A tryptophan on a helix, flanked by nearby tyrosines, marked the site on the target, a sigma-70 family RNA polymerase sigma factor from Acidimicrobiales (the sequence may represent one domain). Aliphatic side chains and arginines made up much of the surrounding surface.

Target sequence: MPHTSASDRTPTVDVRQPHQAGAHAYHHDGPDRGQLWQTHARDLTQFASLLVGPHDAPDVVSIAFHRVMTVIDSGRAPTNIRGYLMRTVANVATDQRRSARRRQARDLHAVARAADRGESSGPERSALGVDLRRAVADLSVQQRAVIYFTYWEDLDSRQVADLLDIAPATVRRHLARARLHLRRELS

Starting 63-residue minibinder: MMTPAEELEAFKKEKEELGKELLEILSAEDVDSEEGQKKLKKVMKAIIASFMGQFKPFPELFD

In silico complex, binder last:
């Protein structure tokens, strides 16, 4: 039970020497923020685009990235930084759901106006590509996240559950509901 | 090789074909079989790629 105080884990010297190496001296003491962004920004943006659409995706990614960097800067770097970033993107997207719903309702109204400029709502077949986009966008944020990791990253339900911090049964339920929704909307 | 307008039309046609293929797979009695799940995975991956704009013929759709 004797436990030596954490003072033996003096913080790294790079925190104590901010002026000796200029802007890039911190590579050794923790993950380089610029390198993490360059490594992950594309995948995070692609994932976020599926969750909230391309308009909102940059803001979601920026917020999520900042939150993870704050955790890393506090000395609690996760073992799987990519997984933590992805989960944080999903959580930010979920938190913005009420704001996104209000904006999406206005955006859907604006899109309907744009469709009237080109084509009225006559032929559903000419809008088949729009139907697929709408069918996916009408899925919940969690359903879209489960779809991304299941099919894009080829993870099984246990792996998806661990990444998203939900039960495996919840993953399977999201997939079942998403498949039913997609079948119904595309028929 | 193709003009931008021809690339856009090819993209739209691909999206329509993906939606038809997805519906066909989801409606099949064997969707939960190993072969059905393999087909579903393939088409869903293509649909996700389409939404993410991995092929830069349409950069305006994603930024």
């Amino acid at each position: 039970m004797p436990h030596t105080s954490a003072s033996d884990r003096t913080p790294t010297v790079d925190v104590r020497q901010p002026h000796q190496a200029g802007a890039h001296a911190y590579h050794h003491d923790g993950p380089d923020r610029g390198q993490l962004w360059q490594t992950h920004a594309r995948d995070l943006t692609q994932f976020a685009s599926l969750l909230v659409g391309p308009h909102d995706a940059p803001d979601v990614v920026s917020i999520a990235f900042h939150r993870v960097m704050t955790v890393i800067d506090s000395g609690r770097a996760p073992t799987n930084i990519r997984g933590y970033l992805m989960r944080t993107v999903a959580n930010v997207a979920t938190d913005q759901r009420r704001s996104a719903r209000r904006r999406q309702a206005r955006d859907l109204h604006a899109v309907a106006r744009a469709a009237d400029r080109g084509e009225s709502s006559g032929p559903e077949r000419s809008a088949l590509g729009v139907d697929l986009r709408r069918a996916v966008a009408d899925l919940s944020v969690q359903q879209r996240a489960v779809i991304y990791f299941t099919y894009w990253e080829d993870l099984d339900s246990r792996q998806v559950a661990d990444l998203l911090d939900i039960a495996p049964a919840t993953v399977r339920r999201h997939l079942a509901r998403a498949r039913l929704h997609l079948r119904r909307e595309l028929s | 090789m193709m003009t931008p307008a021809e690339e856009l039309e090819a993209f739209k046609k691909e999206k329509e074909e993906l939606g038809k293929e997805l519906l066909e797979i989801l409606s099949a009695e064997d969707v939960d079989s190993e072969e059905g799940q393999k087909k579903l995975k393939k088409v869903m991956k293509a649909i996700i790629a389409s939404f993410m704009g991995q092929f830069k013929p349409f950069p305006e759709l994603f930024d």

All structures and effects on binding described here were computed rather than measured, and may be mistaken.

In the starting model, the binder's second helix lay against that tryptophan, target W152, and against target Y148 and Y151. Its first helix met target R179, L182, R183 and L186. Each variant was built on the best design so far and compared with it.

The first variant was L23P+K45Y+F51I. Binder L23 had rested on target R183, L186 and S187, binder K45 on target W152, and binder F51 on target L50, L132, R133 and V136. Predicted affinity decreased sharply. The binder shifted, its P23 only grazed target L186, and its I51 retained just target L50 and V136. Proline probably disturbed the first helix, although its effect was not isolated.

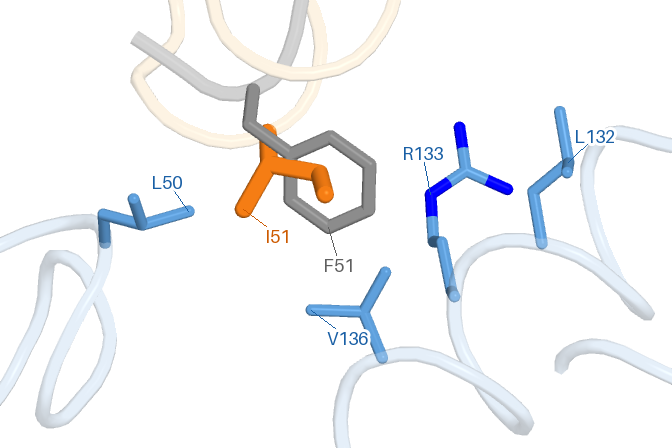
F51I beside target L50, L132, R133 and V136, with the old side chain gray, the new one orange and target residues blue. These views use one predicted model apiece and draw its polar contacts as dashes; the text follows the consensus of the predictions, so the two can differ.

In K45N+M52S, the replaced lysine had touched target W152, and the methionine target Q46, Y148 and W152. This variant ranked lower. The asparagine hydrogen-bonded to the backbone of target W152 and the serine to target Q46, but the serine reached neither aromatic ring. The polar bonds apparently did not make up for the lost nonpolar packing.

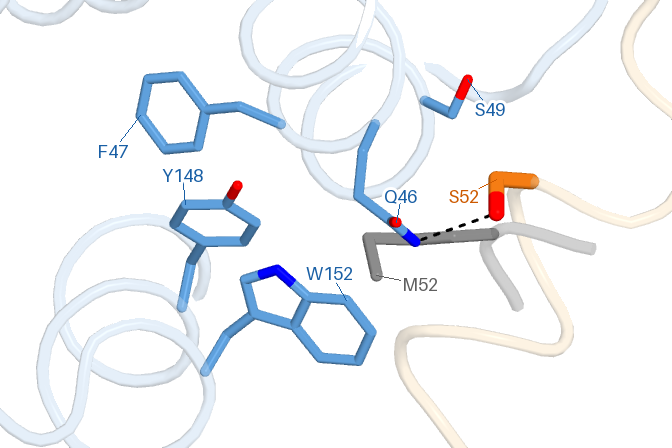
M52S with target Q46, Y148 and W152.

E16I+V31D altered peripheral residues that had brushed target L128 and R179, respectively. Predicted affinity decreased. In a shifted pose, the isoleucine skimmed target V130, the aspartate had no lasting partner, and binder E60 formed a salt bridge with target R133. These contacts did not explain the decline.

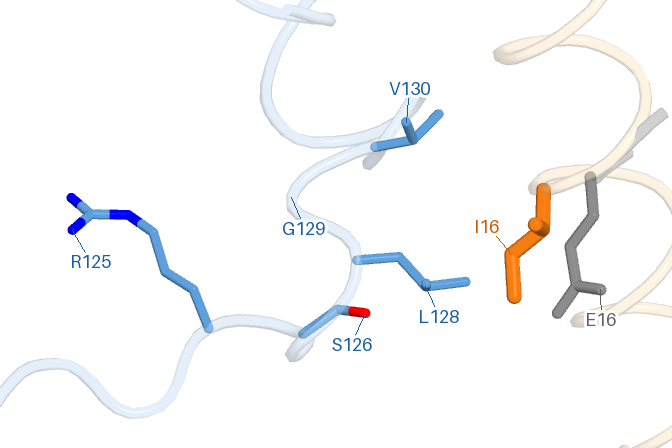
E16I near target L128, G129 and V130.

Next came M44F+F51L+Q54S. The methionine had contacted target I147 and Y151, the phenylalanine the patch around target V136, and the glutamine target W152. The ranking was essentially unchanged. Binder F44 additionally reached target L182, while binder L51 kept only target R133 and V136 and the serine made no stable contact. Gains and losses may have cancelled.

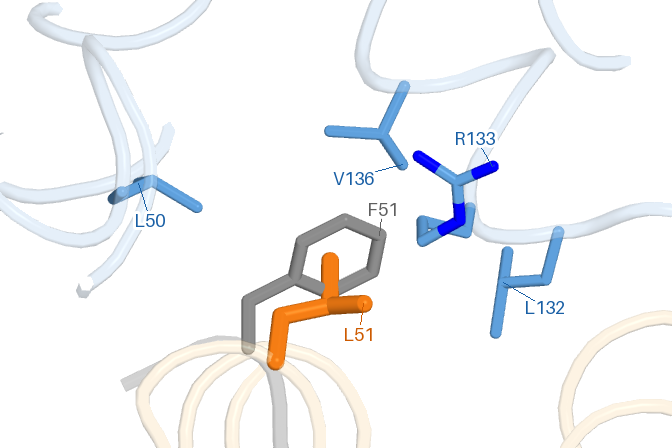
F51L with target L50, L132, R133 and V136.

L22M+K45V+A49V replaced a leucine that had sat against target L182 and L186, and two residues bordering target W152. It ranked far lower. Both valines still touched the tryptophan, but the methionine met target L132 instead, the binder moved, and its D32 lost a salt bridge to target R179. Altered anchoring of the first helix and valine's low helix propensity were both plausible causes.

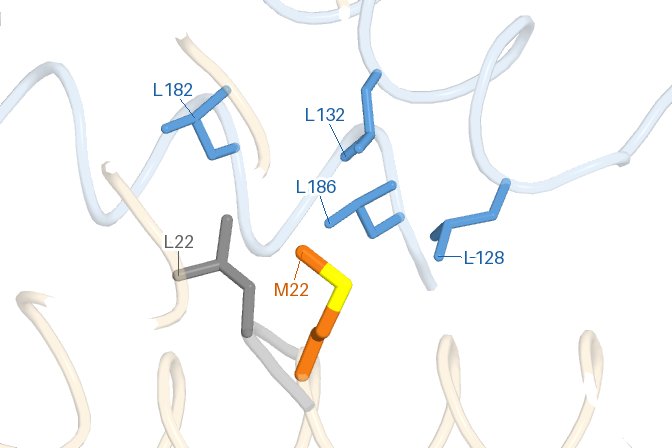
L22M among target L128, L132, L182 and L186.

In K15Y+G19A+M52F, the lysine had only grazed target L132 and R133, and the glycine target L132 and L186, while the methionine had lain against target Q46, Y148 and W152. Predicted affinity increased, making this the best design so far. Binder Y15 packed against target G129, L132 and R133, binder A19 met target L128 and L132, and binder F52 kept the methionine's partners. Filling loosely occupied space with nonpolar groups probably helped, though no single mutation could be credited.

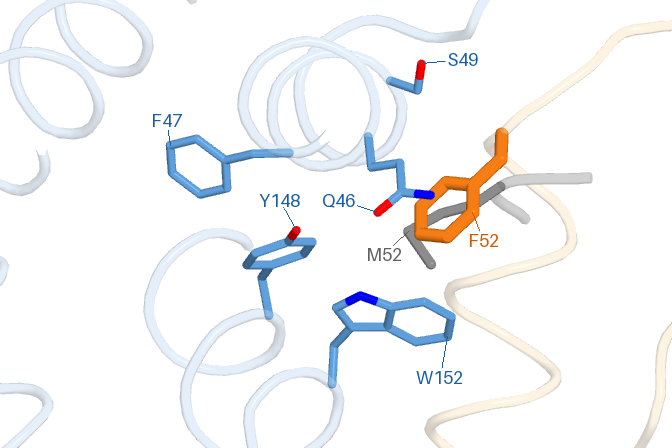
M52F beside target Q46, Y148 and W152.

F51I+Q54E+P57L followed. Binder F51 had been touching target L50, R133 and V136, whereas binder Q54 and P57 had no persistent contacts in that model. The variant ranked higher, and all three mutations were carried forward. The isoleucine touched only target V136, and the glutamate formed a salt bridge with target R133. As the pose adjusted, binder F52 gained target L50, and binder F55 gained target S49 and P54. The charge pair and new packing may have outweighed the loss of the ring.

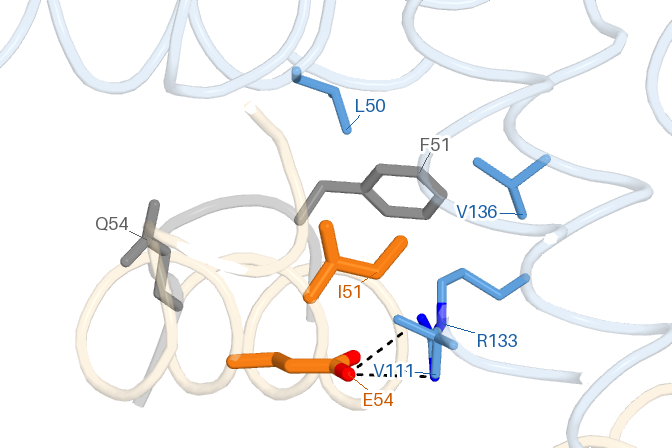
F51I and Q54E with target L50, R133 and V136, the old binder superimposed on the new pose.

E9F+K13D+A19M changed two residues without target partners and an alanine nestled against target L128, L132 and L186. A decrease in predicted affinity followed. The methionine kept target L132 and L186, but binder L22 lost target L182, and binder M44 and I48 lost target I147. The longer side chain may have crowded the interface, although the other mutations could have affected the helix itself.

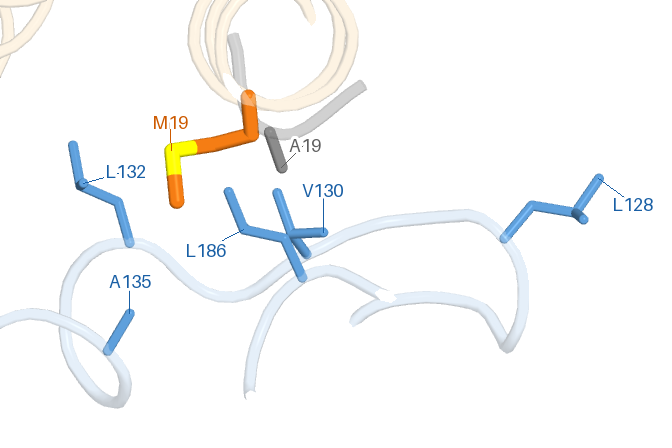
A19M among target L128, L132 and L186.

In I51M+F52L+F62I, binder I51 had contacted target V136, binder F52 target Q46, L50, Y148 and W152, and binder F62 target P54. Predicted affinity stayed about level. The leucine gave up target L50 and Y148, but the methionine picked up target L50 and the isoleucine held target P54, suggesting that neighboring hydrophobic residues could partly compensate for each other.

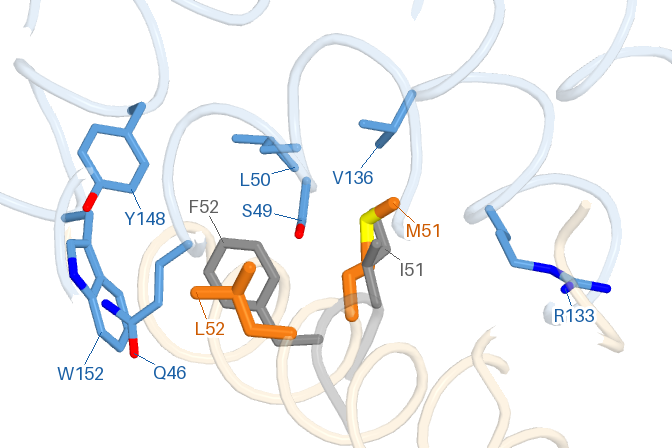
F52L and I51M with target Q46, L50, V136, Y148 and W152.

E16K+L26E+F62R replaced a glutamate next to target G129, a leucine against target R179, L182 and R183, and the phenylalanine on target P54. It ranked much lower. The lysine found no partner, binder E26 paired with target R179, and binder R62 hydrogen-bonded to target H55. Arginine offers a nonpolar stem as well as a charge, and the new salt bridge was probably a poor exchange for the leucine's packing.

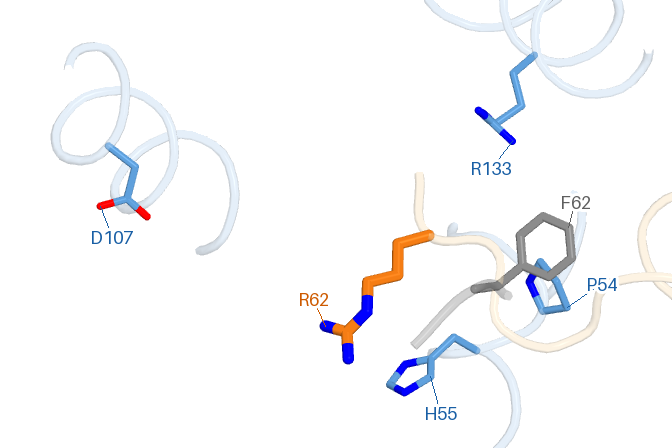
F62R near target P54, H55 and R133.

I48L+F55M involved second-helix residues that had touched target I147 and W152, and target S49 and P54, respectively. Predicted affinity increased, and the pair joined the best design so far. Both side chains kept those partners, the leucine added target L50, and binder L61 gained a backbone hydrogen bond to target R133. Leucine branches farther from the backbone than isoleucine and may have fitted both helix and pocket better, though the methionine could also have contributed.

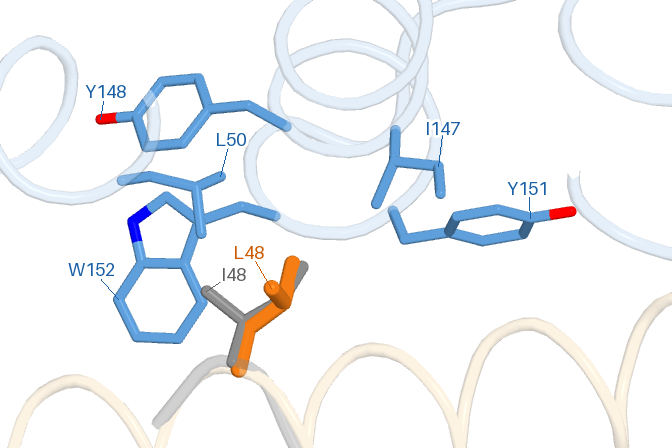
I48L among target L50, I147 and W152.

In A49L+E54D+D63S, the alanine had adjoined target W152, the glutamate had paired with target R133, and the terminal aspartate had touched target H55. This combination ranked lower. The leucine still met the tryptophan, but neither binder D54 nor S63 held a contact. Aspartate, one methylene shorter than glutamate, was probably unable to sustain the salt bridge.

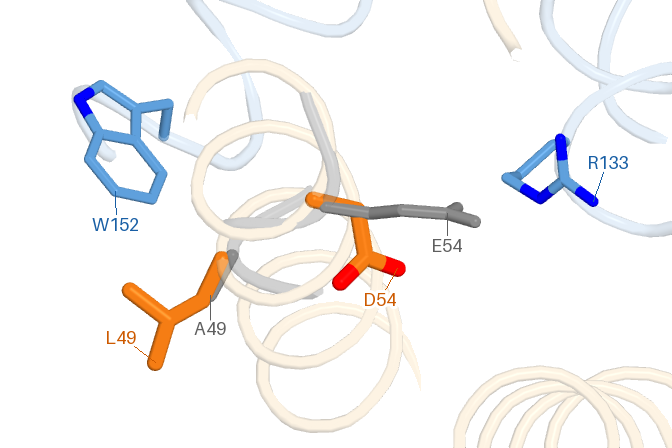
A49L and E54D with target R133 and W152.

Before I25V+L61N+D63S, binder I25 had no regular partner, binder L61 made the backbone hydrogen bond to target R133, and binder D63 lay on target H55. The ranking hardly moved. The asparagine preserved the hydrogen bond, as suits a main-chain interaction, the valine stayed clear of the target, and the serine brushed target V52 and G53.

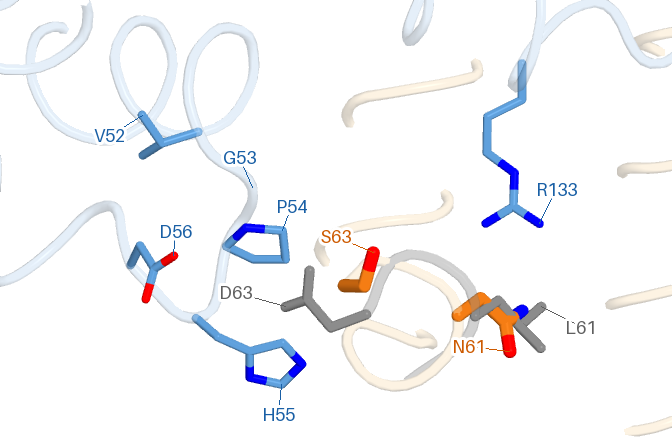
D63S and L61N near target V52, G53, H55 and R133.

A19G+F62Y+D63S altered the alanine on target L132 and L186, the phenylalanine on target P54 and R133, and the aspartate on target H55. Predicted affinity was about the same. The glycine made only faint contact, whereas the tyrosine and serine retained their predecessors' partners. The alanine's methyl group therefore seemed dispensable in this setting.

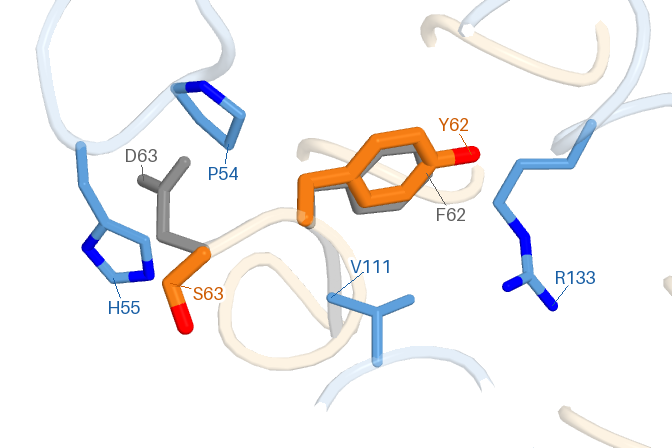
F62Y and D63S with target P54, H55 and R133, the old binder overlaid on the new pose.

In L40Y+D63E, the original residues had rested on target Y151 and H55, respectively. The variant ranked about equally. The tyrosine lay against target R179 instead, and the glutamate skimmed target V52 through H55. One packing contact may simply have replaced another.

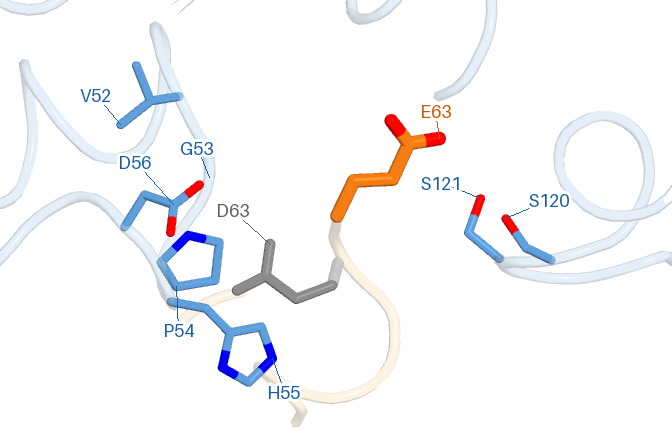
D63E beside target V52, G53, P54 and H55.

L22K+K41E+L48I changed the leucine on target L182 and L186, a lysine that touched target Y151 and paired with target D154, and the leucine on target L50, I147 and W152. Predicted affinity decreased steeply. The complex could not be modelled reliably, so new contacts were unknown. Burying a lysine among leucines and placing a glutamate opposite an aspartate were both likely penalties.

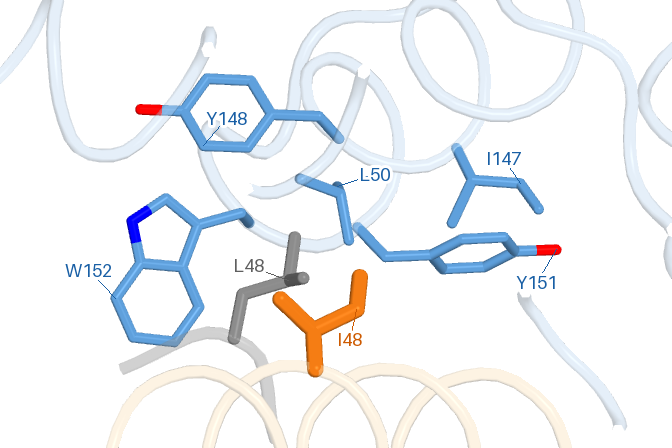
L48I with target L50, I147 and W152.

L22E+V31I+D32E replaced the same leucine on target L182 and L186, a loop valine that grazed target R179, and the aspartate salt-bridged to that arginine. It ranked far lower. None of the new residues kept a stable contact, and binder L26 came away from target L182 and R183. A charge facing the hydrophobic patch probably loosened the first helix, with the broken salt bridge perhaps adding to the cost.

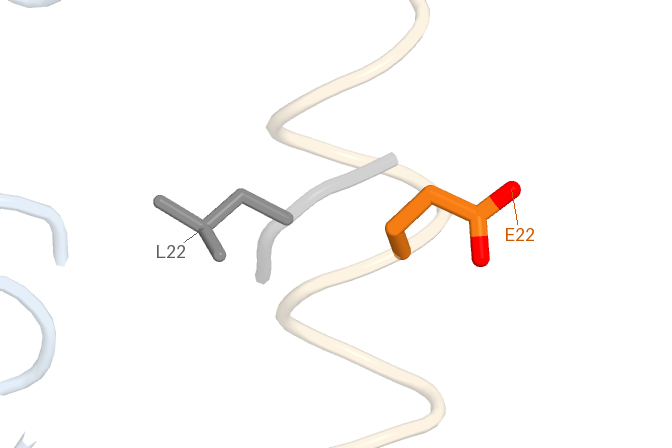
L22E, with the old binder superimposed on the new pose and no target residue near enough to draw.

In Y15F+L26A+F52P, the tyrosine had contacted target L132 and R133, the leucine target R179, L182 and R183, and the phenylalanine target Q46, L50, Y148 and W152. There was a large decrease in predicted affinity. Binder F15 kept the tyrosine's partners and added target G129, but the alanine lost contact and the proline met only target S49. Removing two large side chains, and placing proline in a helix, probably accounted for the result.

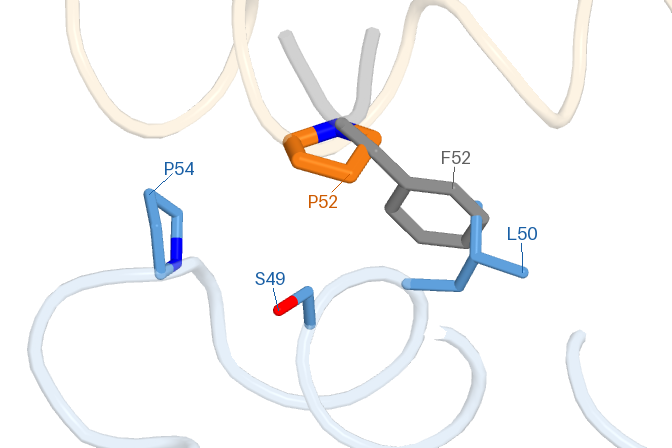
F52P near target S49, L50 and P54, the old binder overlaid on the new pose.

The best design overall carried K15Y+G19A+I48L+F51I+M52F+Q54E+F55M+P57L. It ranked far higher than the starting design, and its interface was predicted with confidence.

Final sequence: MMTPAEELEAFKKEYEELAKELLEILSAEDVDSEEGQKKLKKVMKAILASIFGEMKLFPELFD

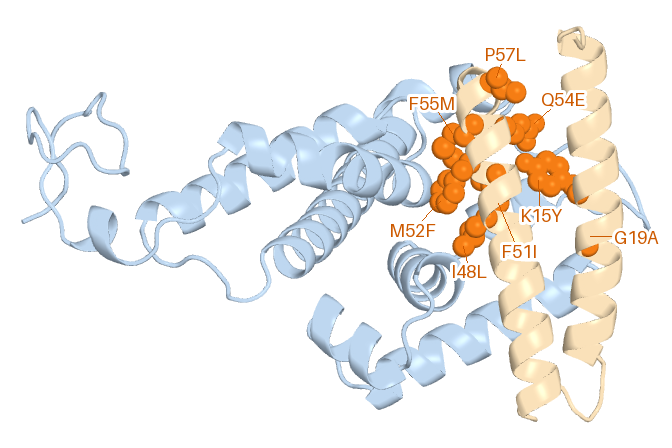
The final complex, with the target pale blue, the binder pale orange and side chains that differ from the start as orange spheres.

Taken together, the predictions favored a continuous hydrophobic face across two helices. On the first, binder L22, L23 and L26 covered target L182, L186 and the adjacent arginines. An aromatic residue at binder position 15 lay over target L132 and R133, with a small residue at binder position 19. On the second, binder M44, L48 and F52 engaged the surface formed by target L50, I147, Y148, Y151 and W152. Binder position 52 suited a large nonpolar side chain, position 51 accepted several hydrophobic residues against target V136, and binder M55 covered target S49 and P54.

Around this core, the favored design paired binder D32, K41 and E54 with target R179, D154 and R133, respectively, while binder positions 40 and 61 to 63 tolerated some substitution. Although mutations were always tested in combination, the predictions argued against proline in the contacting helical segments, charge at binder positions 22 or 26, small side chains at 26 or 52, and shortening or reversing the charge of a salt-bridge partner. Variants that traded core nonpolar packing for new polar bonds ranked lower.